# Side-chain changes in a minibinder against a Streptomyces condensation domain-containing protein

A phenylalanine on a helix beside an exposed β-strand edge marks this site on the target, a condensation domain-containing protein from Streptomyces.

Target sequence: MAELTEKQADRLAVTSEMNLRSAYFEADIEFSASGIESEVFRRTPVLDFMFCLLLAAHQVKAGEEGTISFTENDMTIQIAPVGEADPSEDQHLAITRSWDPRAGECGRSEFVQGVAHFAESGPADILARYPSFAENPTRAKLEQLRATL

Starting 64-residue binder: MKKVIVRYSVEFDSLYLRRTEEFYLDDKDAEEIIEKILEALEEIVRSAKDAGYAKKVSVEVIEV

Backbone model:
């Protein structure tokens, strides 16, 4: 996988959110939950995936359905609260993929905490490689989404 | 140029997430940047272990 060009790296502090989420910092993402087999999403723009995860976590925390979408295809993952809310118990989430009828499941607390933890790791190694990313407003937006979960 | 592979994973009771990223670093910068990556990710691992919500958290940084 090619690294950023010198021009891309030089302008990283001012690169738009749209560009950062569509083409920069690709990684292979593995995701699994109980009831579904692990899947690997190859060459995934990691910042876009982190945004989708964080937004989905905010939605399920509010009792709504969250959606992870992929920029380059029509695949989606839906994360939906199931059952009645019980303040004394952690809510369950159903995880459905648009390409497979089988559903997975996990706890809401583990999803929210897992996403927050996982999303922290993405920018950390980007910042080590490109300190100017610290100045990009998209980095601050991502951190605010994570910190307010 | 040195090829670097970063793997970061977290495992919970029902949920698993892993990120594997490959990139190239200039020979003259590689050692310093790899150390910075490892330091940053190990701090996140330590924080997750202190919070106690993950079954397993791991990081690998491999120079190829």
């Amino acid at each position: 996988m090619a690294e950023l060009t010198e021009k891309q790296a030089d302008r990283l502090a001012v690169t738009s959110e749209m560009n950062l989420r569509s083409a920069y910092f690709e990684a292979d993402i593995e995701f699994s939950a109980s009831g579904i087999e692990s899947e690997v999403f190859r060459r995934t723009p990691v910042l876009d995936f982190m945004f989708c995860l964080l937004l989905a976590a905010h939605q399920v925390k509010a009792g709504e359905e969250g959606t992870i979408s992929f920029t380059e295809n029509d695949m989606t993952i839906q994360i939906a609260p199931v059952g009645e809310a019980d303040p004394s118990e952690d809510q369950h989430l159903a995880i459905t993929r648009s390409w497979d009828p089988r559903a997975g499941e996990c706890g809401r607390s583990e999803f929210v905490q897992g996403v927050a933890h996982f999303a922290e790791s993405g920018p950390a190694d980007i910042l080590a490689r490109y300190p100017s990313f610290a100045e990009n407003p998209t980095r601050a937006k991502l951190e605010q989404l994570r910190a307010t979960l | 140029m040195k090829k670097v592979i970063v793997r970061y994973s977290v495992e919970f009771d029902s949920l698993y997430l892993r990120r594997t990223e490959e990139f190239y670093l200039d020979d003259k910068d590689a050692e310093e940047i790899i150390e910075k990556i490892l330091e940053a990710l190990e701090e996140i691992v330590r924080s997750a272990k202190d919070a106690g919500y993950a079954k397993k958290v791991s990081v690998e940084v491999i120079e190829v």

That phenylalanine is target F118. The binder's second strand pairs with target D28 to S34, while its first strand and helix cover the target's helical surface between E110 and R129. All structures and outcomes here are computed, and none has been confirmed by experiment. Every mutation is in the binder, and each trial starts from the best design so far.

## 1. L17V and Y53K

Given L17V and Y53K, the variant is expected to bind about as well as the starting design. On the second strand, valine keeps leucine's contact with target F118 but loses target F31. The loop lysine meets target Q113 as tyrosine did. Neither mutation is kept.

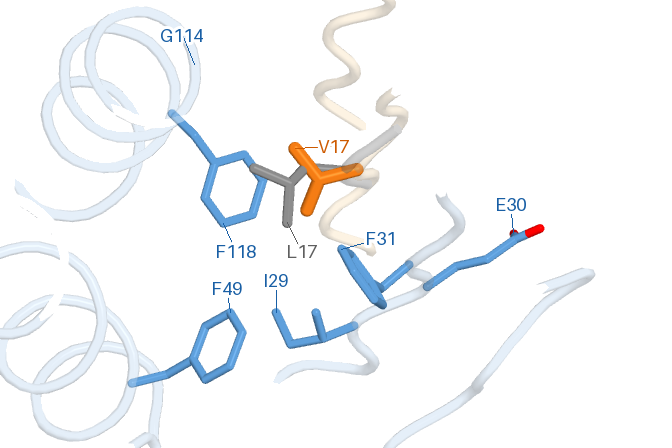
L17V near target F31 and F118, with the old side chain gray, the new one orange and target residues blue. These views use one predicted model apiece and draw its polar contacts as dashes; the text counts only contacts that most of the models share.

## 2. Y8N and L15A

With Y8N and L15A, the prediction is weaker binding. On the first strand, asparagine hydrogen-bonds to target S121 but gives up tyrosine's contacts with H117 and F118. On the second, alanine touches target A33 instead of F31, E110 and F111. Both changes uncover aromatic surface, so either could be responsible.

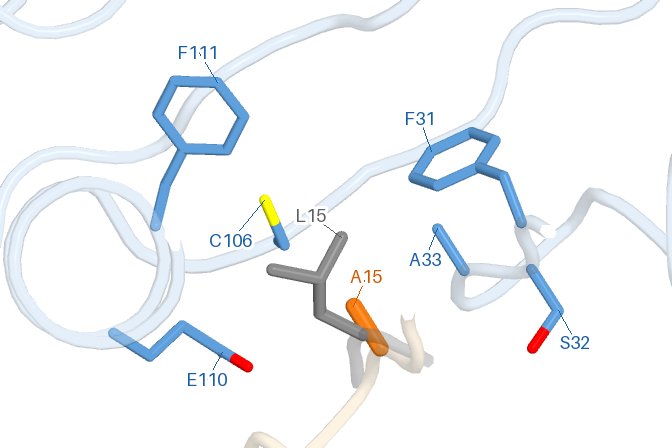
L15A near target F31, A33, E110 and F111.

## 3. R19L and A40R

For the R19L and A40R variant, predicted binding strength grows. Leucine, on the second strand, rests against target F118 and S121, giving up arginine's hydrogen bonds, wider reach and salt bridge to target D125. In the binder's helix, alanine only grazed target A124, whereas R40 lies along A124, L127 and A128. The added helix contact may outweigh the lost bonds, though the effects are not separated. Both mutations are carried forward.

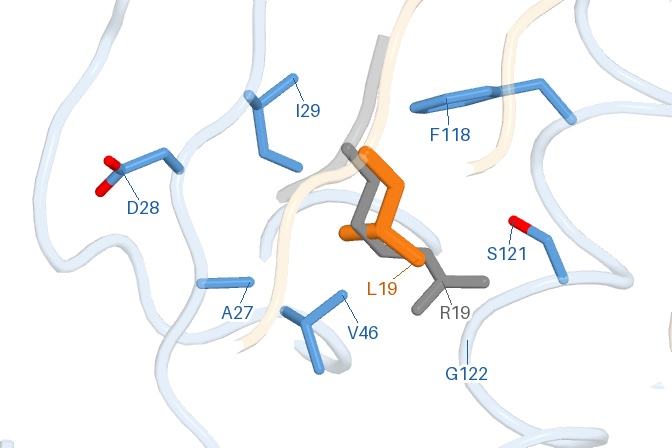
R19L near target I29, V46, F118 and S121.

## 4. F23Y and I33Y

Given F23Y and I33Y, the variant is expected to fall short of the best design so far. Both tyrosines, on the second strand and helix respectively, keep contact with target R129 and add hydrogen bonds to target D125. However, binder E21 loses its salt bridge to R129, perhaps because the rings crowd this corner.

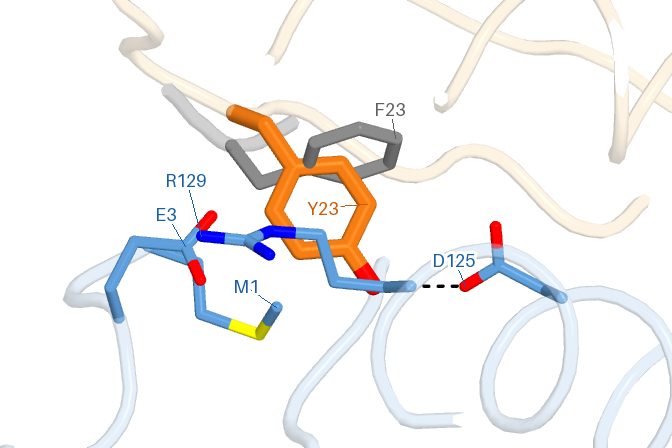
F23Y near target M1, E3, D125 and R129.

## 5. L17M and K36Q

L17M and K36Q make little difference to predicted binding. Methionine preserves the nonpolar contacts with target F31 and F118 and also reaches G114. In the helix, glutamine touches target A128 as lysine did. Neither is adopted.

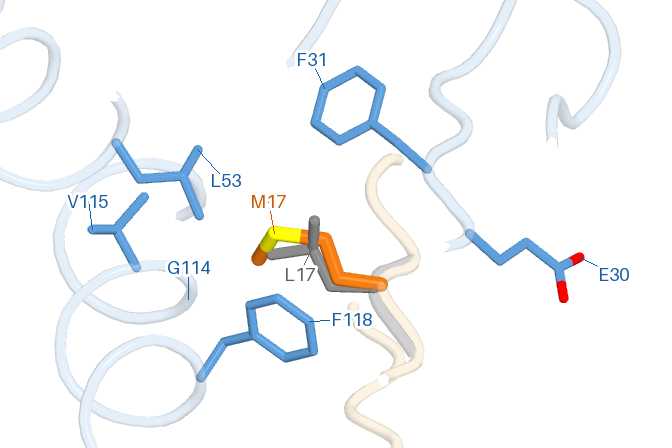
L17M near target F31, G114 and F118.

## 6. F12R and L15K

For the F12R and L15K variant, predicted binding strength drops sharply, and the binder cannot be placed reliably. Previously, the loop residue F12 covered target E110, Q113 and G114, and L15 nestled against target F31 and F111. Burying charges there is probably costly, even with the acidic E110 nearby.

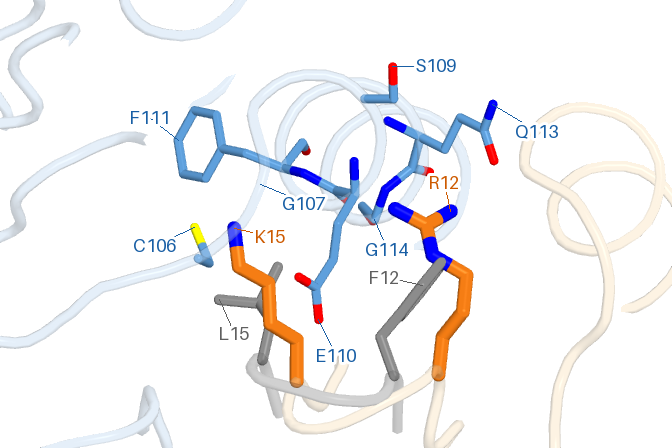
L15K and F12R laid onto the earlier design's pose, near target E110, F111, Q113 and G114.

## 7. L19K and I34V

Given L19K and I34V, the variant is expected to match the best design so far. Lysine keeps target F118 and S121, reaches A27, I29 and V46, and restores the salt bridge to D125. Its long hydrocarbon stem may stand in for leucine. Binder position 34, in the helix, has no persistent target contact either way. Neither mutation is kept.

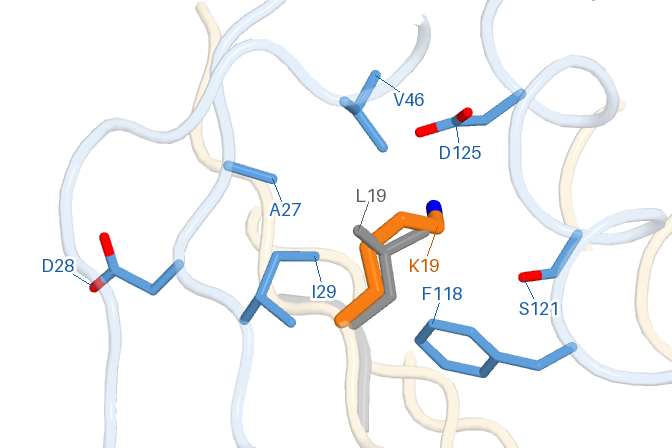
L19K near target I29, F118, S121 and D125.

## 8. Y8F and A48S

With Y8F and A48S, predicted binding is about unchanged. Phenylalanine meets target F118 and S121 as tyrosine did, suggesting that the hydroxyl is dispensable. In the helix, serine only brushes target H117, against which alanine sat, while binder Y53 shifts from target Q113 to H117. The pair is not adopted.

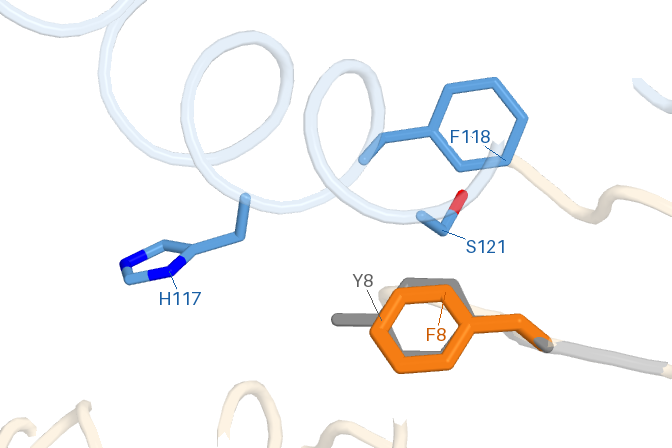
Y8F near target H117, F118 and S121.

## 9. L15H and I37Q

For the L15H and I37Q variant, predicted binding strength falls steeply, and no reliable bound arrangement emerges. Polar groups replace the leucine against target F31 and F111 and the helix isoleucine against target A128. Together with trials 2 and 6, this suggests that position 15 needs nonpolar bulk, although it never changes alone.

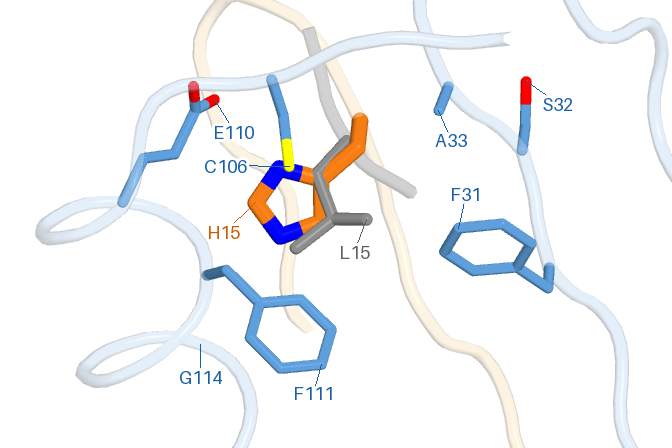
L15H near target F31, E110 and F111.

## 10. L17Q and I33L

Given L17Q and I33L, the variant is expected to bind far more weakly. Glutamine still touches target F31 and F118, and leucine still touches target R129, although binder V10 loses F118. These contacts hardly explain so large a drop. A plausible cause is burial of a polar amide between aromatic rings, where nonpolar valine and methionine were tolerated.

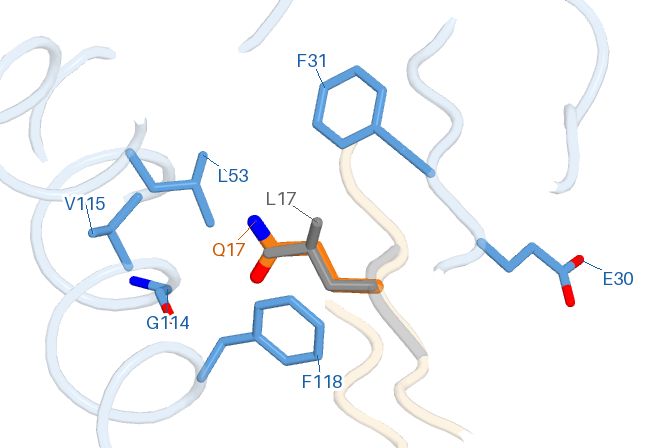
L17Q near target F31, G114 and F118.

## 11. R18K and I37A

R18K and I37A weaken predicted binding. On the second strand, lysine keeps the backbone hydrogen bond to target E30 but loses arginine's salt bridge. Alanine withdraws from target A128, and binder R40 leaves L127 and A128 for a salt bridge with D125. Binder E21 also loses its bridge to target R129. Loosened helix packing may contribute to the decline.

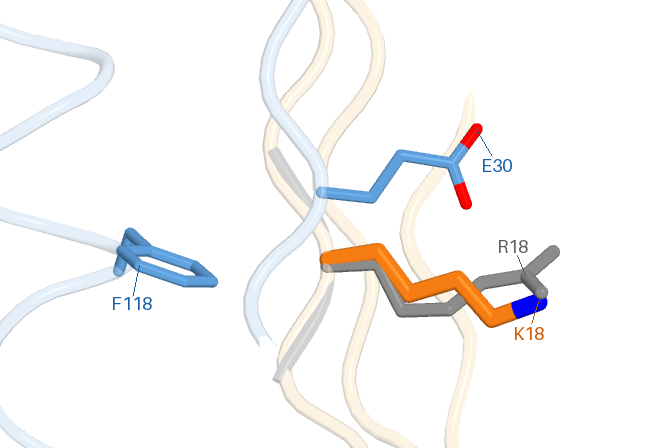
R18K near target E30 and F118.

## 12. F12V and F23R

For the F12V and F23R variant, predicted binding strength shrinks. Valine retains target E110 but loses Q113 and G114, and binder S14 loses its backbone pairing with target S34. Arginine forms a salt bridge with target D125 but sits close to the like-charged R129. Either the disturbed loop or this repulsion could account for the loss.

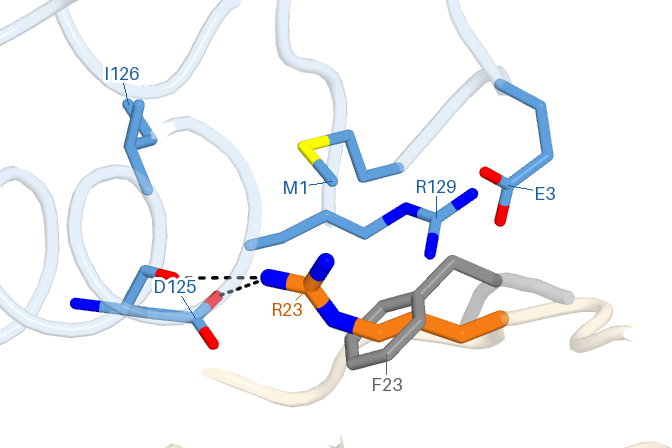
F23R near target D125 and R129.

## 13. Y8F and R18K

Given Y8F and R18K, the variant is expected to surpass the best design so far. F8 keeps target F118 and S121, and K18 keeps the backbone bond to target E30 without the salt bridge. Binder S14 gains a hydrogen bond to target E110, and binder I44 gains target H117 and S121. Neither mutation gave a gain with its earlier partner, so A48S and I37A may have masked a benefit. Both are carried forward.

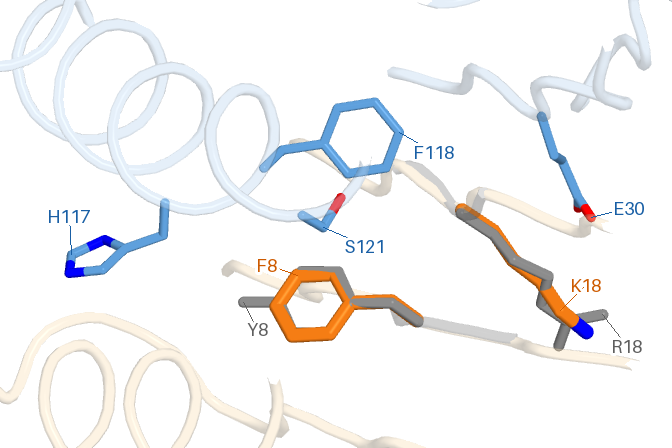
R18K and Y8F near target E30, H117, F118 and S121.

## 14. S14Q and E22Q

S14Q and E22Q leave predicted binding much the same. The loop glutamine loses serine's side-chain hydrogen bond to target E110 but keeps the backbone bonds to S34 and E110, which may matter more. Position 22, on the second strand, only skims target M1 either way. Neither is kept.

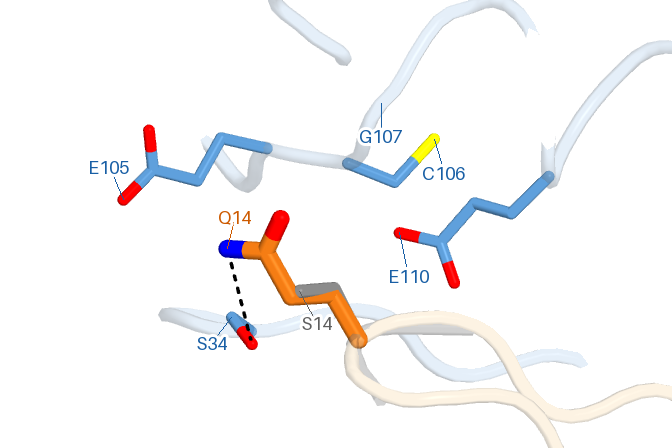
S14Q near target S34, C106 and E110.

## 15. F8V and K18R

For the F8V and K18R variant, predicted binding strength declines. Valine touches target S121 but no longer reaches F118, while arginine recovers the salt bridge to target E30. As with asparagine in trial 2, losing the ring at position 8 is a likely cost, though reversing R18K may contribute.

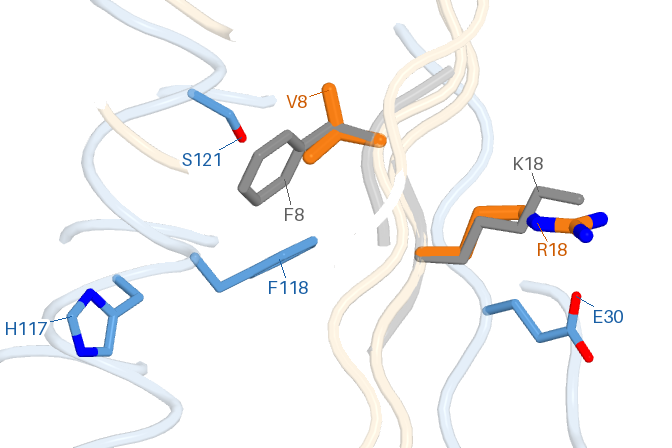
K18R and F8V near target E30, F118 and S121.

## 16. L17V and E21D

Given L17V and E21D, the variant is expected to trail the best design so far. Valine here retains target F31 and F118. Aspartate, on the second strand, keeps the salt bridge to target R129 and gains contact with M1 and the like-charged D125. Since L17V appeared tolerated in trial 1, the shorter acid is the likelier cause, but the contacts do not settle this.

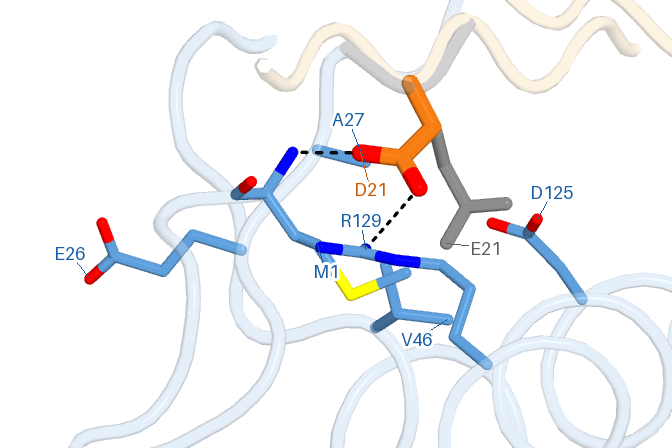
E21D near target M1, D125 and R129.

## 17. S14K and F23Y

With S14K and F23Y, predicted binding holds about level. Lysine preserves the loop's backbone bonds and trades serine's side-chain bond to target E110 for a salt bridge to E105. Tyrosine again hydrogen-bonds to target D125, now without breaking binder E21's salt bridge, which casts suspicion on I33Y in trial 4. Neither mutation is adopted.

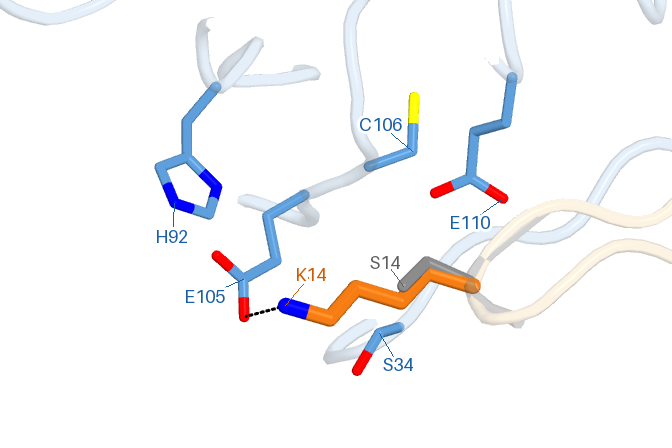
S14K near target S34, E105, C106 and E110.

## 18. L19A and Y53L

For the L19A and Y53L variant, predicted binding strength decreases. Alanine keeps target F118 but loses S121, while the loop leucine keeps target Q113 and adds H117. Alanine probably leaves a gap that leucine, lysine and arginine are long enough to fill.

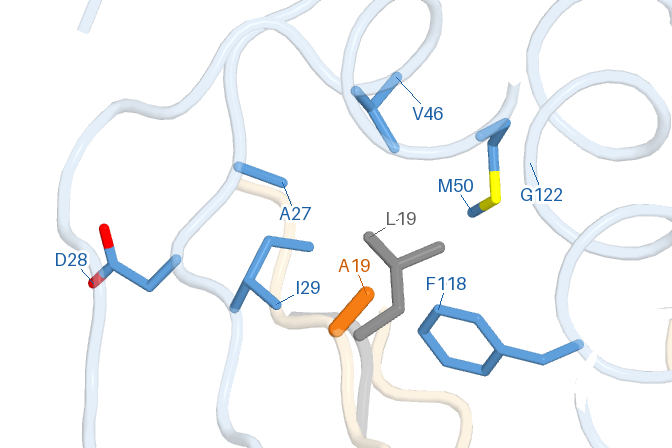
L19A near target I29, V46, M50 and F118.

## 19. V10I and Y53L

Given V10I and Y53L, the variant is expected to outperform the best design so far. On the first strand, isoleucine meets target F118 as valine did, and its extra carbon may tighten the fit. L53 keeps target Q113 and adds S109. The credit cannot be divided, but the result points to L19A as the liability in trial 18. Both mutations are kept.

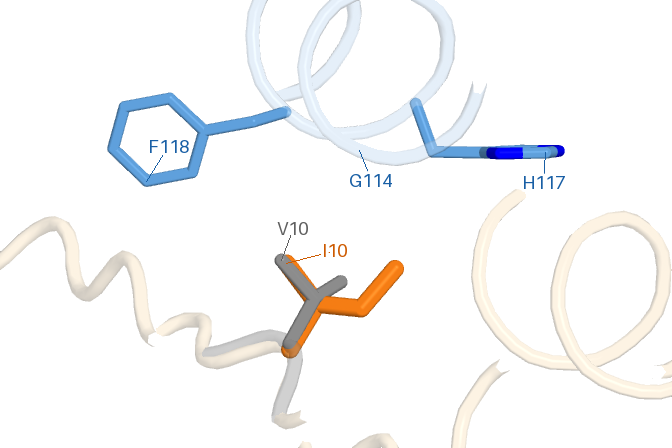
V10I near target G114, H117 and F118.

## What the predictions favor

The best design overall carries Y8F, V10I, R18K, R19L, A40R and Y53L. It has a confidently modelled interface and is predicted to bind far better than the starting design.

Final sequence: MKKVIVRFSIEFDSLYLKLTEEFYLDDKDAEEIIEKILERLEEIVRSAKDAGLAKKVSVEVIEV

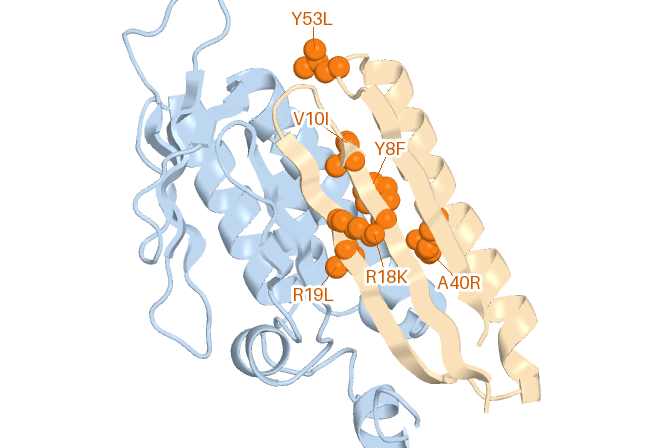
The final complex, with the target pale blue, the binder pale orange and side chains that differ from the start as orange spheres.

The predictions favor nonpolar cover for target F31, F111 and F118: an aromatic ring at binder position 8, isoleucine at 10, leucine at 15, leucine or methionine at 17, and a long aliphatic stem at 19. Binder F12 extends this cover over target G114. Because the mutations come in pairs, these individual preferences remain inferences.

Backbone bonds from binder positions 14, 16, 18 and 20 hold the target's strand edge, with latitude in the side chains at 14 and 18. Binder I37 and R40 supply packing around target A128, L53 sits against target Q113, and E21 pairs with target R129.

The models disfavor polar or charged groups at binder positions 15 and 17, smaller side chains at 8, 12, 15, 19 and 37, and arginine at 12 or 23. Added hydrogen bonds and salt bridges at the rim bring no consistent predicted gain, so the priority is to keep the strand paired and the target's aromatic patch covered.